Scientist: The target is a bacterial hydrolase. What is its binding site like?

Colleague: It spans several loops and neighbouring helices, mixing hydrophobic patches with many charged side chains. All structures and binding effects here come from computation, with nothing measured.

Scientist: The target sequence is MKRDDSLIIAVDFDGTCVEHDYPSVGIEVEGAVDTLRKLVSKGHRIALYTMRSGELLEAAVRWFKERKIELWCVNHNAKQSEWTSSPKLHADIYIDDSALGCPIIYIDGVRRPVVNWAKVRELLEYNGVL

The starting minibinder is QSEFEKEMDKYYSRSGDKGEQYKYLRAEYRKWMKELEAKAKKKGKGATYHTDEEYQAFKKKKFAEFKEMKKKEKQ

Backbone model:
Amino acid sequence: MKRDDSLIIAVDFDGTCVEHDYPSVGIEVEGAVDTLRKLVSKGHRIALYTMRSGELLEAAVRWFKERKIELWCVNHNAKQSEWTSSPKLHADIYIDDSALGCPIIYIDGVRRPVVNWAKVRELLEYNGVL
Amino acid sequence: QSEFEKEMDKYYSRSGDKGEQYKYLRAEYRKWMKELEAKAKKKGKGATYHTDEEYQAFKKKKFAEFKEMKKKEKQ
Repeated sequence: MKRDDSLIIAVDFDGTCVEHDYPSVGIEVEGAVDTLRKLVSKGHRIALYTMRSGELLEAAVRWFKERKIELWCVNHNAKQSEWTSSPKLHADIYIDDSALGCPIIYIDGVRRPVVNWAKVRELLEYNGVL
Repeated sequence: QSEFEKEMDKYYSRSGDKGEQYKYLRAEYRKWMKELEAKAKKKGKGATYHTDEEYQAFKKKKFAEFKEMKKKEKQ
């Protein structure tokens, strides 16, 4: 993966950017906003890739907007059909607390894990993405 | 240990005032979201959100409340 290229980075919402509290918008996971802002400032594109739909999805999209994190696309990218018929959302990196190998951490008193953004940031830096 | 990792350790702390203050913040956040959701429901909306500015102010206020509570416990 070339380190100078603008990448598409797909991120989940629940358990990744906010703690699991669906359908409510959970409290933000520390390090998520800071890291995502740095990725955007470096020229990378963030795609929101979430099971949320309807008004619940609208609230998640607003969560990013209100934190000044520009989204390249949400679940679908219409421009993708110009070069593939695949229904999979194209991304160069996928960050999801359910993805095998994605760093996660359990917080005392919190039932489900969240993405460990300290570790994710280390990986992004090591690979020249940040 | 980087400054970023030190901040993350405070977030994940299980002991001392730092761990307890994040537990307090989390509980207070759920109360706040329930209030926002109730207001949204009165307007016919099935979901709600808040700004980064609102969250940062909320967080600052709740950490200050936690510190005051700990002072009174020592008295």

Each trial makes a replacement in the best design so far and is compared with it. What does Tyr22Phe do in the binder's second helix?

Colleague: It ranks far worse. Tyrosine rests against the target's Glu30, while phenylalanine keeps no steady contact, and the binder's Tyr29 loses its hydrogen bonds to the target backbone. Only a hydroxyl is removed, so that polar tip probably matters beside this acidic surface.

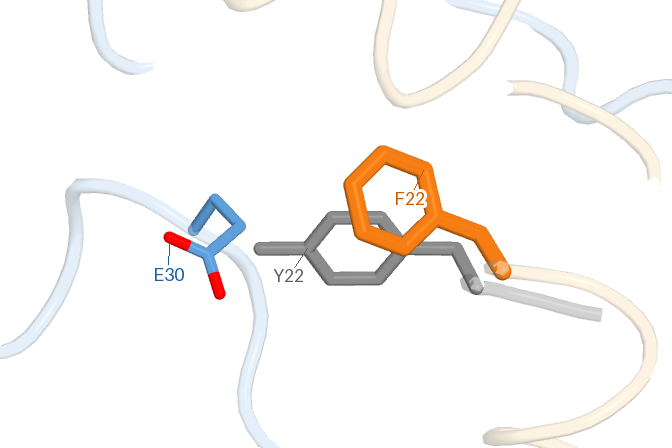
Tyr22Phe near the target's Glu30, with the old side chain gray, the new one orange and target residues blue. Throughout, dashed lines are the polar contacts of just the one model drawn; the discussion ignores those that don't recur across predictions.

Scientist: What about His50Asp, in the loop before the third helix?

Colleague: Predicted binding is improved. Histidine hydrogen-bonds to the target's Arg67; aspartate forms a salt bridge with it and keeps the backbone hydrogen bond. Pairing opposite charges plausibly explains the gain, though contacts also shift elsewhere. Asp50 is carried forward.

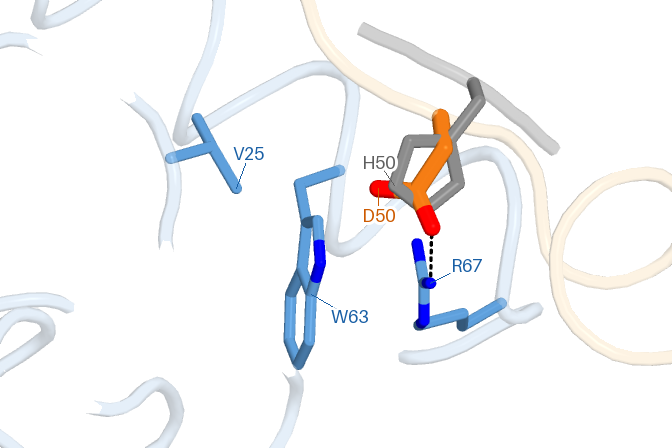
His50Asp with the target's Val25, Trp63 and Arg67.

Scientist: And Asp52Glu, early in the third helix?

Colleague: That is expected to hurt badly. Aspartate forms a salt bridge with the target's Arg37 and touches Arg67, with the like-charged Glu28 close by. With glutamate, the binder cannot be placed reliably. The charge is the same, so the extra length may be a poor fit among these charges.

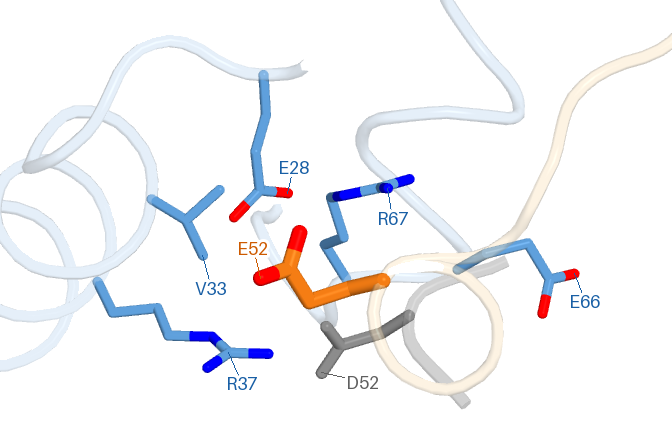
Asp52Glu, laid onto the earlier design's pose, with the target's Glu28, Val33, Arg37, Glu66 and Arg67.

Scientist: How does Arg26Lys fare in the second helix?

Colleague: It ranks much worse. Both side chains form a salt bridge with the target's Glu19, but lysine loses arginine's contact with Ile107. Keeping the charge is evidently not enough, and that small difference in contacts hardly explains so large a drop.

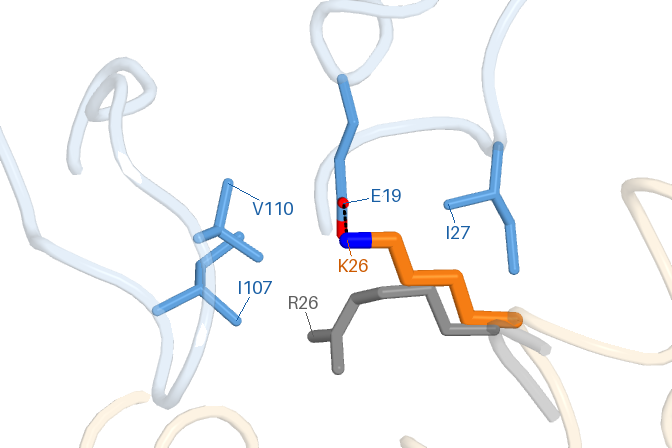
Arg26Lys with the target's Glu19, Ile27, Ile107 and Val110.

Scientist: What happens with Phe4Trp in the first helix?

Colleague: Predicted binding is essentially unchanged. Phenylalanine lies against the target's Gly31, Ala118 and Arg121, and tryptophan keeps these while also touching Trp117. The patch seems to accept either aromatic ring without rewarding the larger one. Phe4 stays.

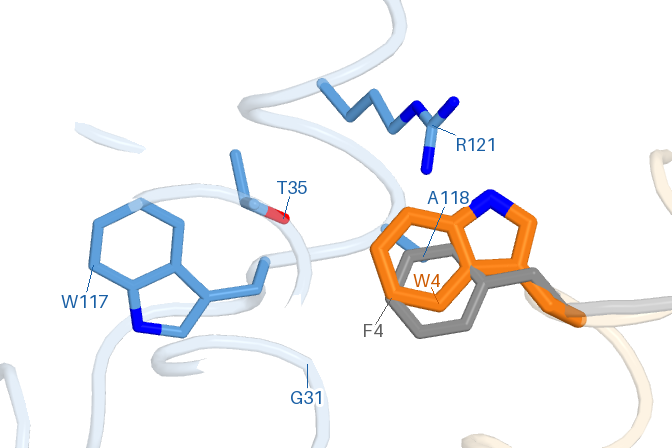
Phe4Trp with the target's Gly31, Thr35, Trp117, Ala118 and Arg121.

Scientist: And Tyr55Met in the third helix?

Colleague: It is predicted to be very harmful. Tyrosine sits against the target's Ile27 and Glu28, and with methionine no dependable binding arrangement emerges. A flexible chain may be unable to stand in for the broad, rigid ring on this loop.

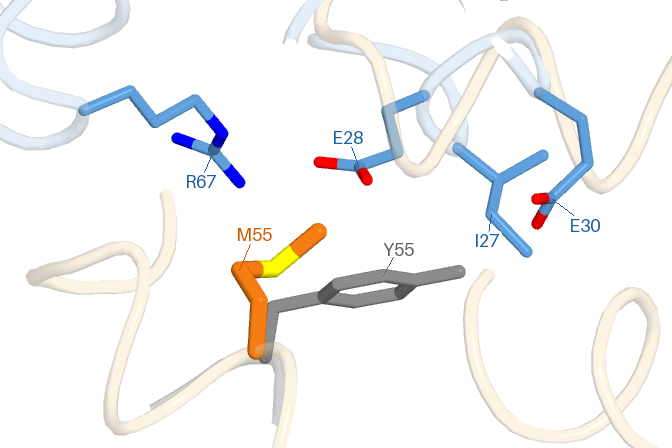
Tyr55Met, laid onto the earlier design's pose, with the target's Ile27, Glu28, Glu30 and Arg67.

Scientist: What does Tyr49Leu do, next to Asp50?

Colleague: This replacement ranks worse. Tyrosine lies along a target helix, touching Ala59, Arg62 and Glu66, whereas leucine contacts Val25 instead. The binder's Gly46 and Ala47 also lose hold of the target's Glu55. I infer that the ring helps seat the whole loop.

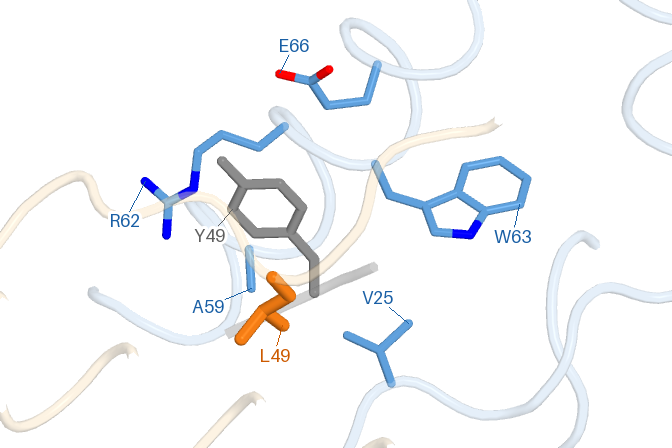
Tyr49Leu with the target's Val25, Ala59, Arg62, Trp63 and Glu66.

Scientist: How about Tyr12Glu in the first helix?

Colleague: It is expected to reduce affinity sharply. Tyrosine hydrogen-bonds to the backbone of the target's Glu30 and nestles against Ile105, Ile107 and Val114. The glutamate variant's position on the target is uncertain. A negative charge probably suits neither that hydrophobic patch nor the acidic residues around it.

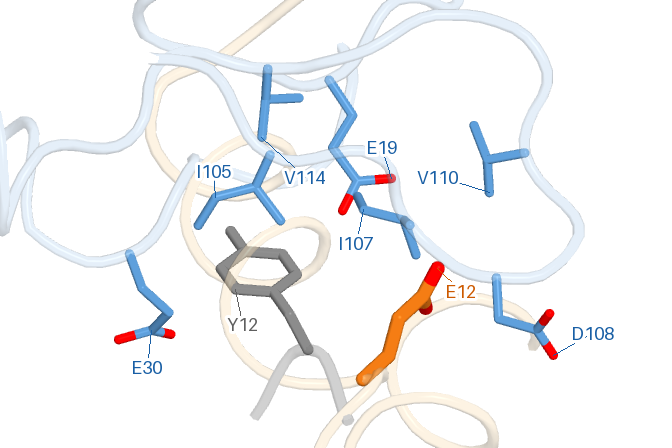
Tyr12Glu, laid onto the earlier design's pose, with the target's Glu19, Glu30, Ile105, Ile107, Asp108, Val110 and Val114.

Scientist: And Glu5Leu, in the same helix?

Colleague: Predicted binding is greatly reduced. Glutamate touches the target's Ala118 and sits near the like-charged Glu122. Leucine removes that repulsion and touches Ala118 and Lys119, yet the binder's distant Tyr29 and Gly46 lose hydrogen bonds to the target. This charged edge may prefer a polar residue, but the local contacts don't explain the loss.

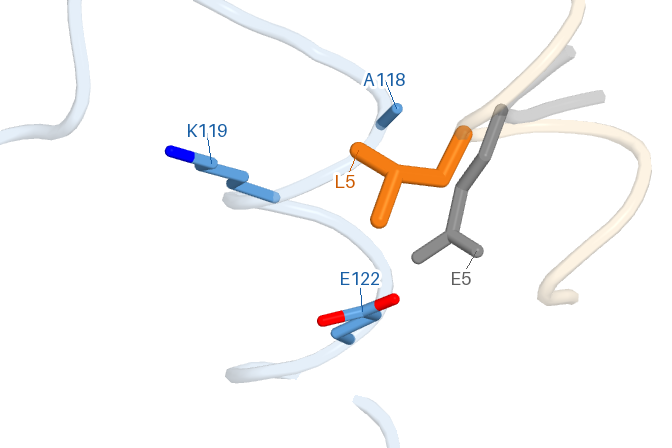
Glu5Leu with the target's Ala118, Lys119 and Glu122.

Scientist: What comes of Arg14Asp, in the loop after the first helix?

Colleague: It ranks about the same. Arginine forms a salt bridge with the target's Asp108, while aspartate has no lasting contact. Even a charge reversal is tolerated, which suggests that this bridge contributes little. Arg14 is kept.

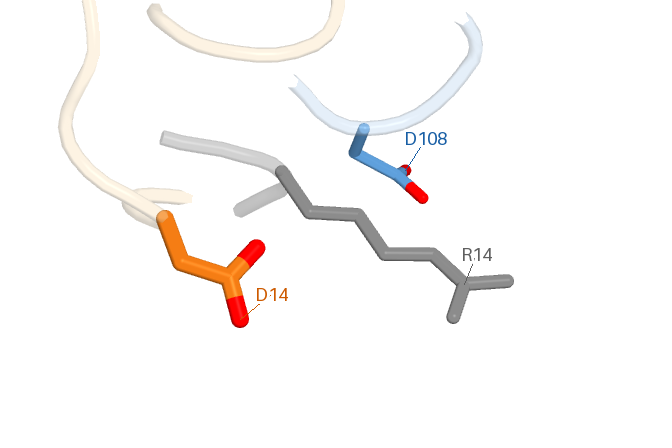
Arg14Asp with the target's Asp108.

Scientist: Back in the second helix, what about Arg26Gln?

Colleague: That is expected to enhance affinity. Glutamine trades the salt bridge with the target's Glu19 for a hydrogen bond and gives up the Ile107 contact. Meanwhile, the binder's Tyr12 and Arg14 gain hydrogen bonds to the backbone of the target's Asp108, although the salt bridges from Arg14 and Lys59 disappear.

Lysine also loses Ile107, so that loss alone cannot account for its result. Perhaps the shorter, neutral amide lets the neighbouring segments settle better. The best design so far now carries His50Asp + Arg26Gln.

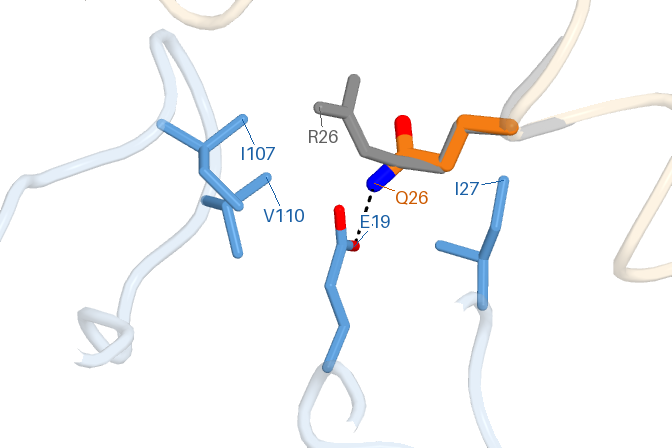
Arg26Gln with the target's Glu19, Ile27, Ile107 and Val110.

Scientist: How does Met33Gln do, further along that helix?

Colleague: It ranks far worse. Methionine only grazes the target's Ser24 and Val25, and glutamine just brushes Val25, so direct contacts explain little. The binder's Tyr29, Gly46 and Ala47 all lose interactions with the target, hinting that methionine supports the binder's shape here.

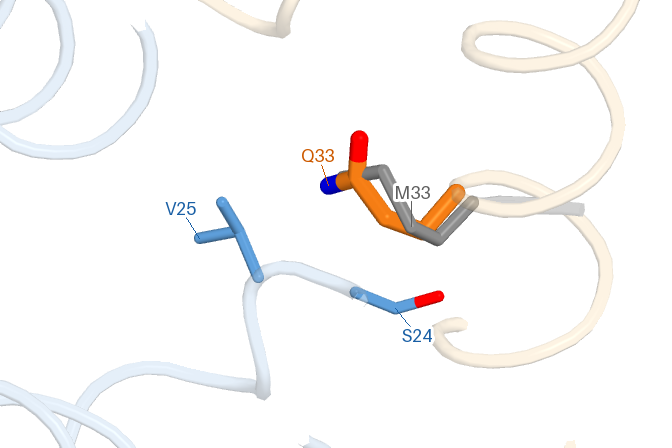
Met33Gln with the target's Ser24 and Val25.

Scientist: And Glu37Asp, a turn later?

Colleague: It is expected to hurt considerably. Both acids hydrogen-bond to the target's Ser24, but aspartate no longer rests against it. The binder's Tyr29 loses its hydrogen bond, and Ala47 leaves the target's Glu55 and Leu56. Reaching the serine with a shorter chain may pull other contacts out of line.

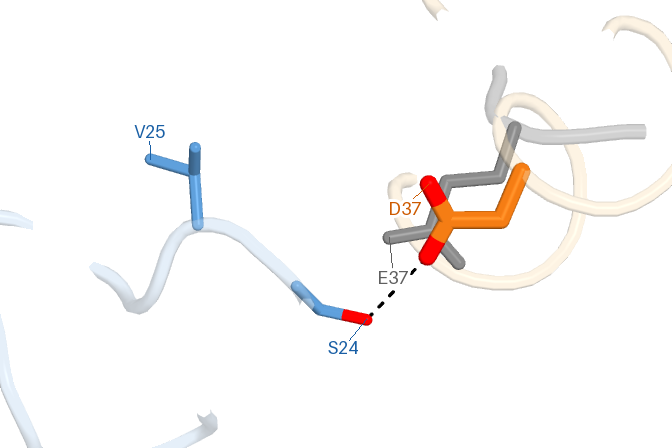
Glu37Asp with the target's Ser24 and Val25.

Scientist: What does Glu5Gln do in the first helix?

Colleague: It is predicted to be harmless, with no clear gain. In the best design so far, glutamate forms a salt bridge with the target's Lys119 while sitting near Glu122. Glutamine drops both the attraction and the repulsion, still touches Ala118 and Lys119, and hydrogen-bonds to Asn116. Taken with leucine, this suggests that polarity matters more than charge here. Glu5 remains.

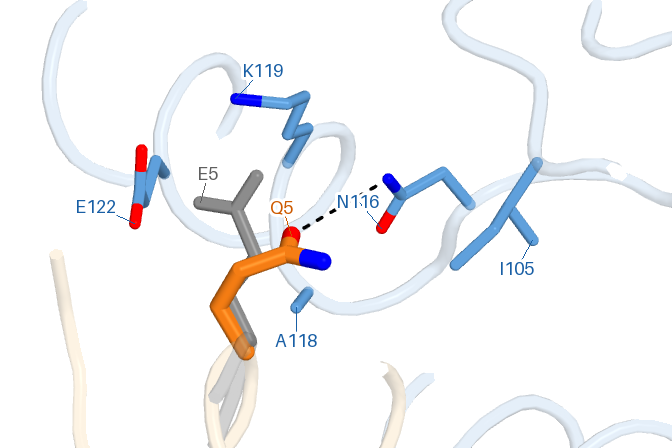
Glu5Gln with the target's Ile105, Asn116, Ala118, Lys119 and Glu122.

Scientist: What about Tyr29Val in the second helix?

Colleague: Predicted binding is severely reduced. Tyrosine covers the target's Gly26 and Ile27 and hydrogen-bonds to the Gly26 backbone. With valine, it is unclear how the binder would sit. Valine is presumably too short to cover that loop, and it has no hydroxyl to offer.

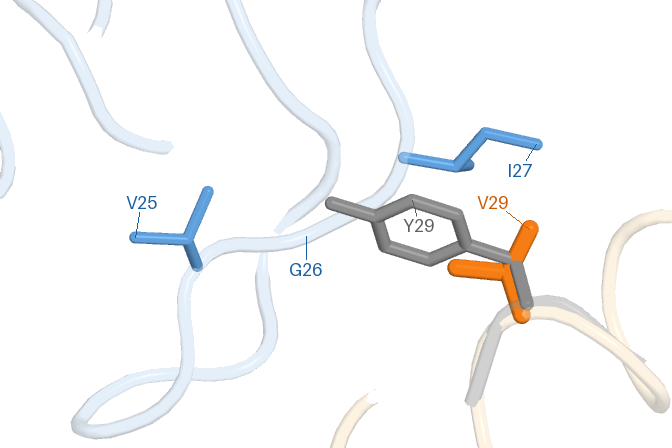
Tyr29Val, laid onto the earlier design's pose, with the target's Val25, Gly26 and Ile27.

Scientist: And Tyr29Gly?

Colleague: It ranks far worse too. Glycine retains only a faint contact with the target's Ile27, and the binder shifts. New salt bridges appear, but its Phe4 comes away from the target's Gly31, Trp117 and Ala118. Both replacements point to Tyr29 as an anchor, and glycine may also loosen the helix.

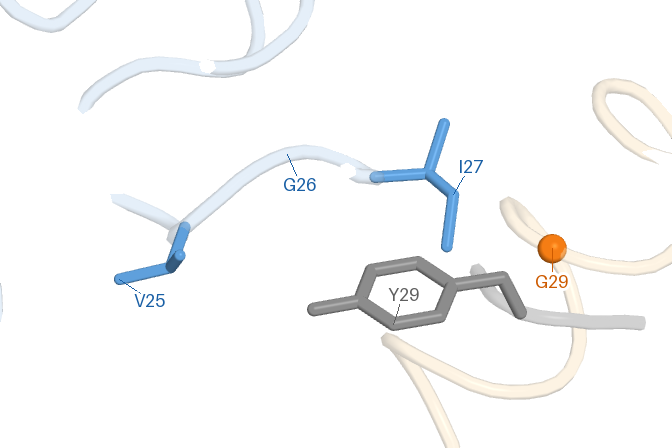
Tyr29Gly with the target's Val25, Gly26 and Ile27.

Scientist: Which design is best overall?

Colleague: The one with His50Asp + Arg26Gln, which ranks far better than the start and has a confidently predicted interface. Its sequence is QSEFEKEMDKYYSRSGDKGEQYKYLQAEYRKWMKELEAKAKKKGKGATYDTDEEYQAFKKKKFAEFKEMKKKEKQ

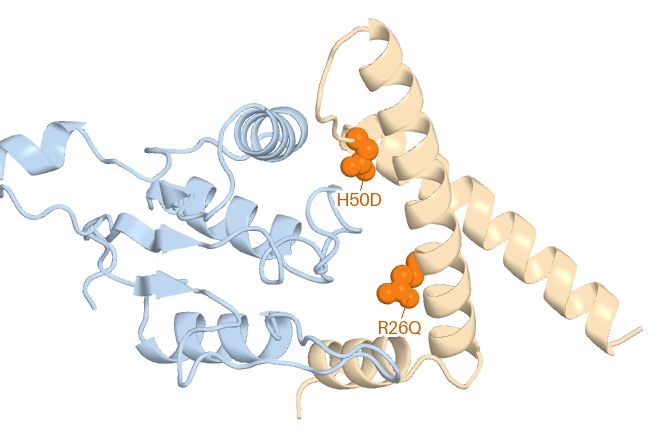
The final complex, with the target pale blue, the binder pale orange and the side chains that differ from the start as orange spheres.

Scientist: So what does this target want from a binder?

Colleague: The predictions favor a framework of tyrosines. The binder's Tyr12 covers the target's Ile105 and Ile107, Tyr29 and Tyr55 hold the loop around Ile27, and Tyr49 lies along the helix bearing Arg62. Tyr22 seems to need its hydroxyl, and in the final model it hydrogen-bonds to the target's Glu19.

Around these, they favor polar groups of the proper length: aspartates at binder positions 50 and 52 for the target's Arg67 and Arg37, glutamine at 26 for Glu19, and glutamate at 37 for Ser24. Met33 is worth keeping despite its slight contact. There is more freedom at 4, which takes either aromatic tried, at 5, which takes glutamate or glutamine, and at 14, which tolerates either charge.

They argue against stripping the tyrosines of their rings or hydroxyls, putting leucine at 5, and assuming that a same-charge replacement is safe, since Asp52Glu, Arg26Lys and Glu37Asp all rank far worse.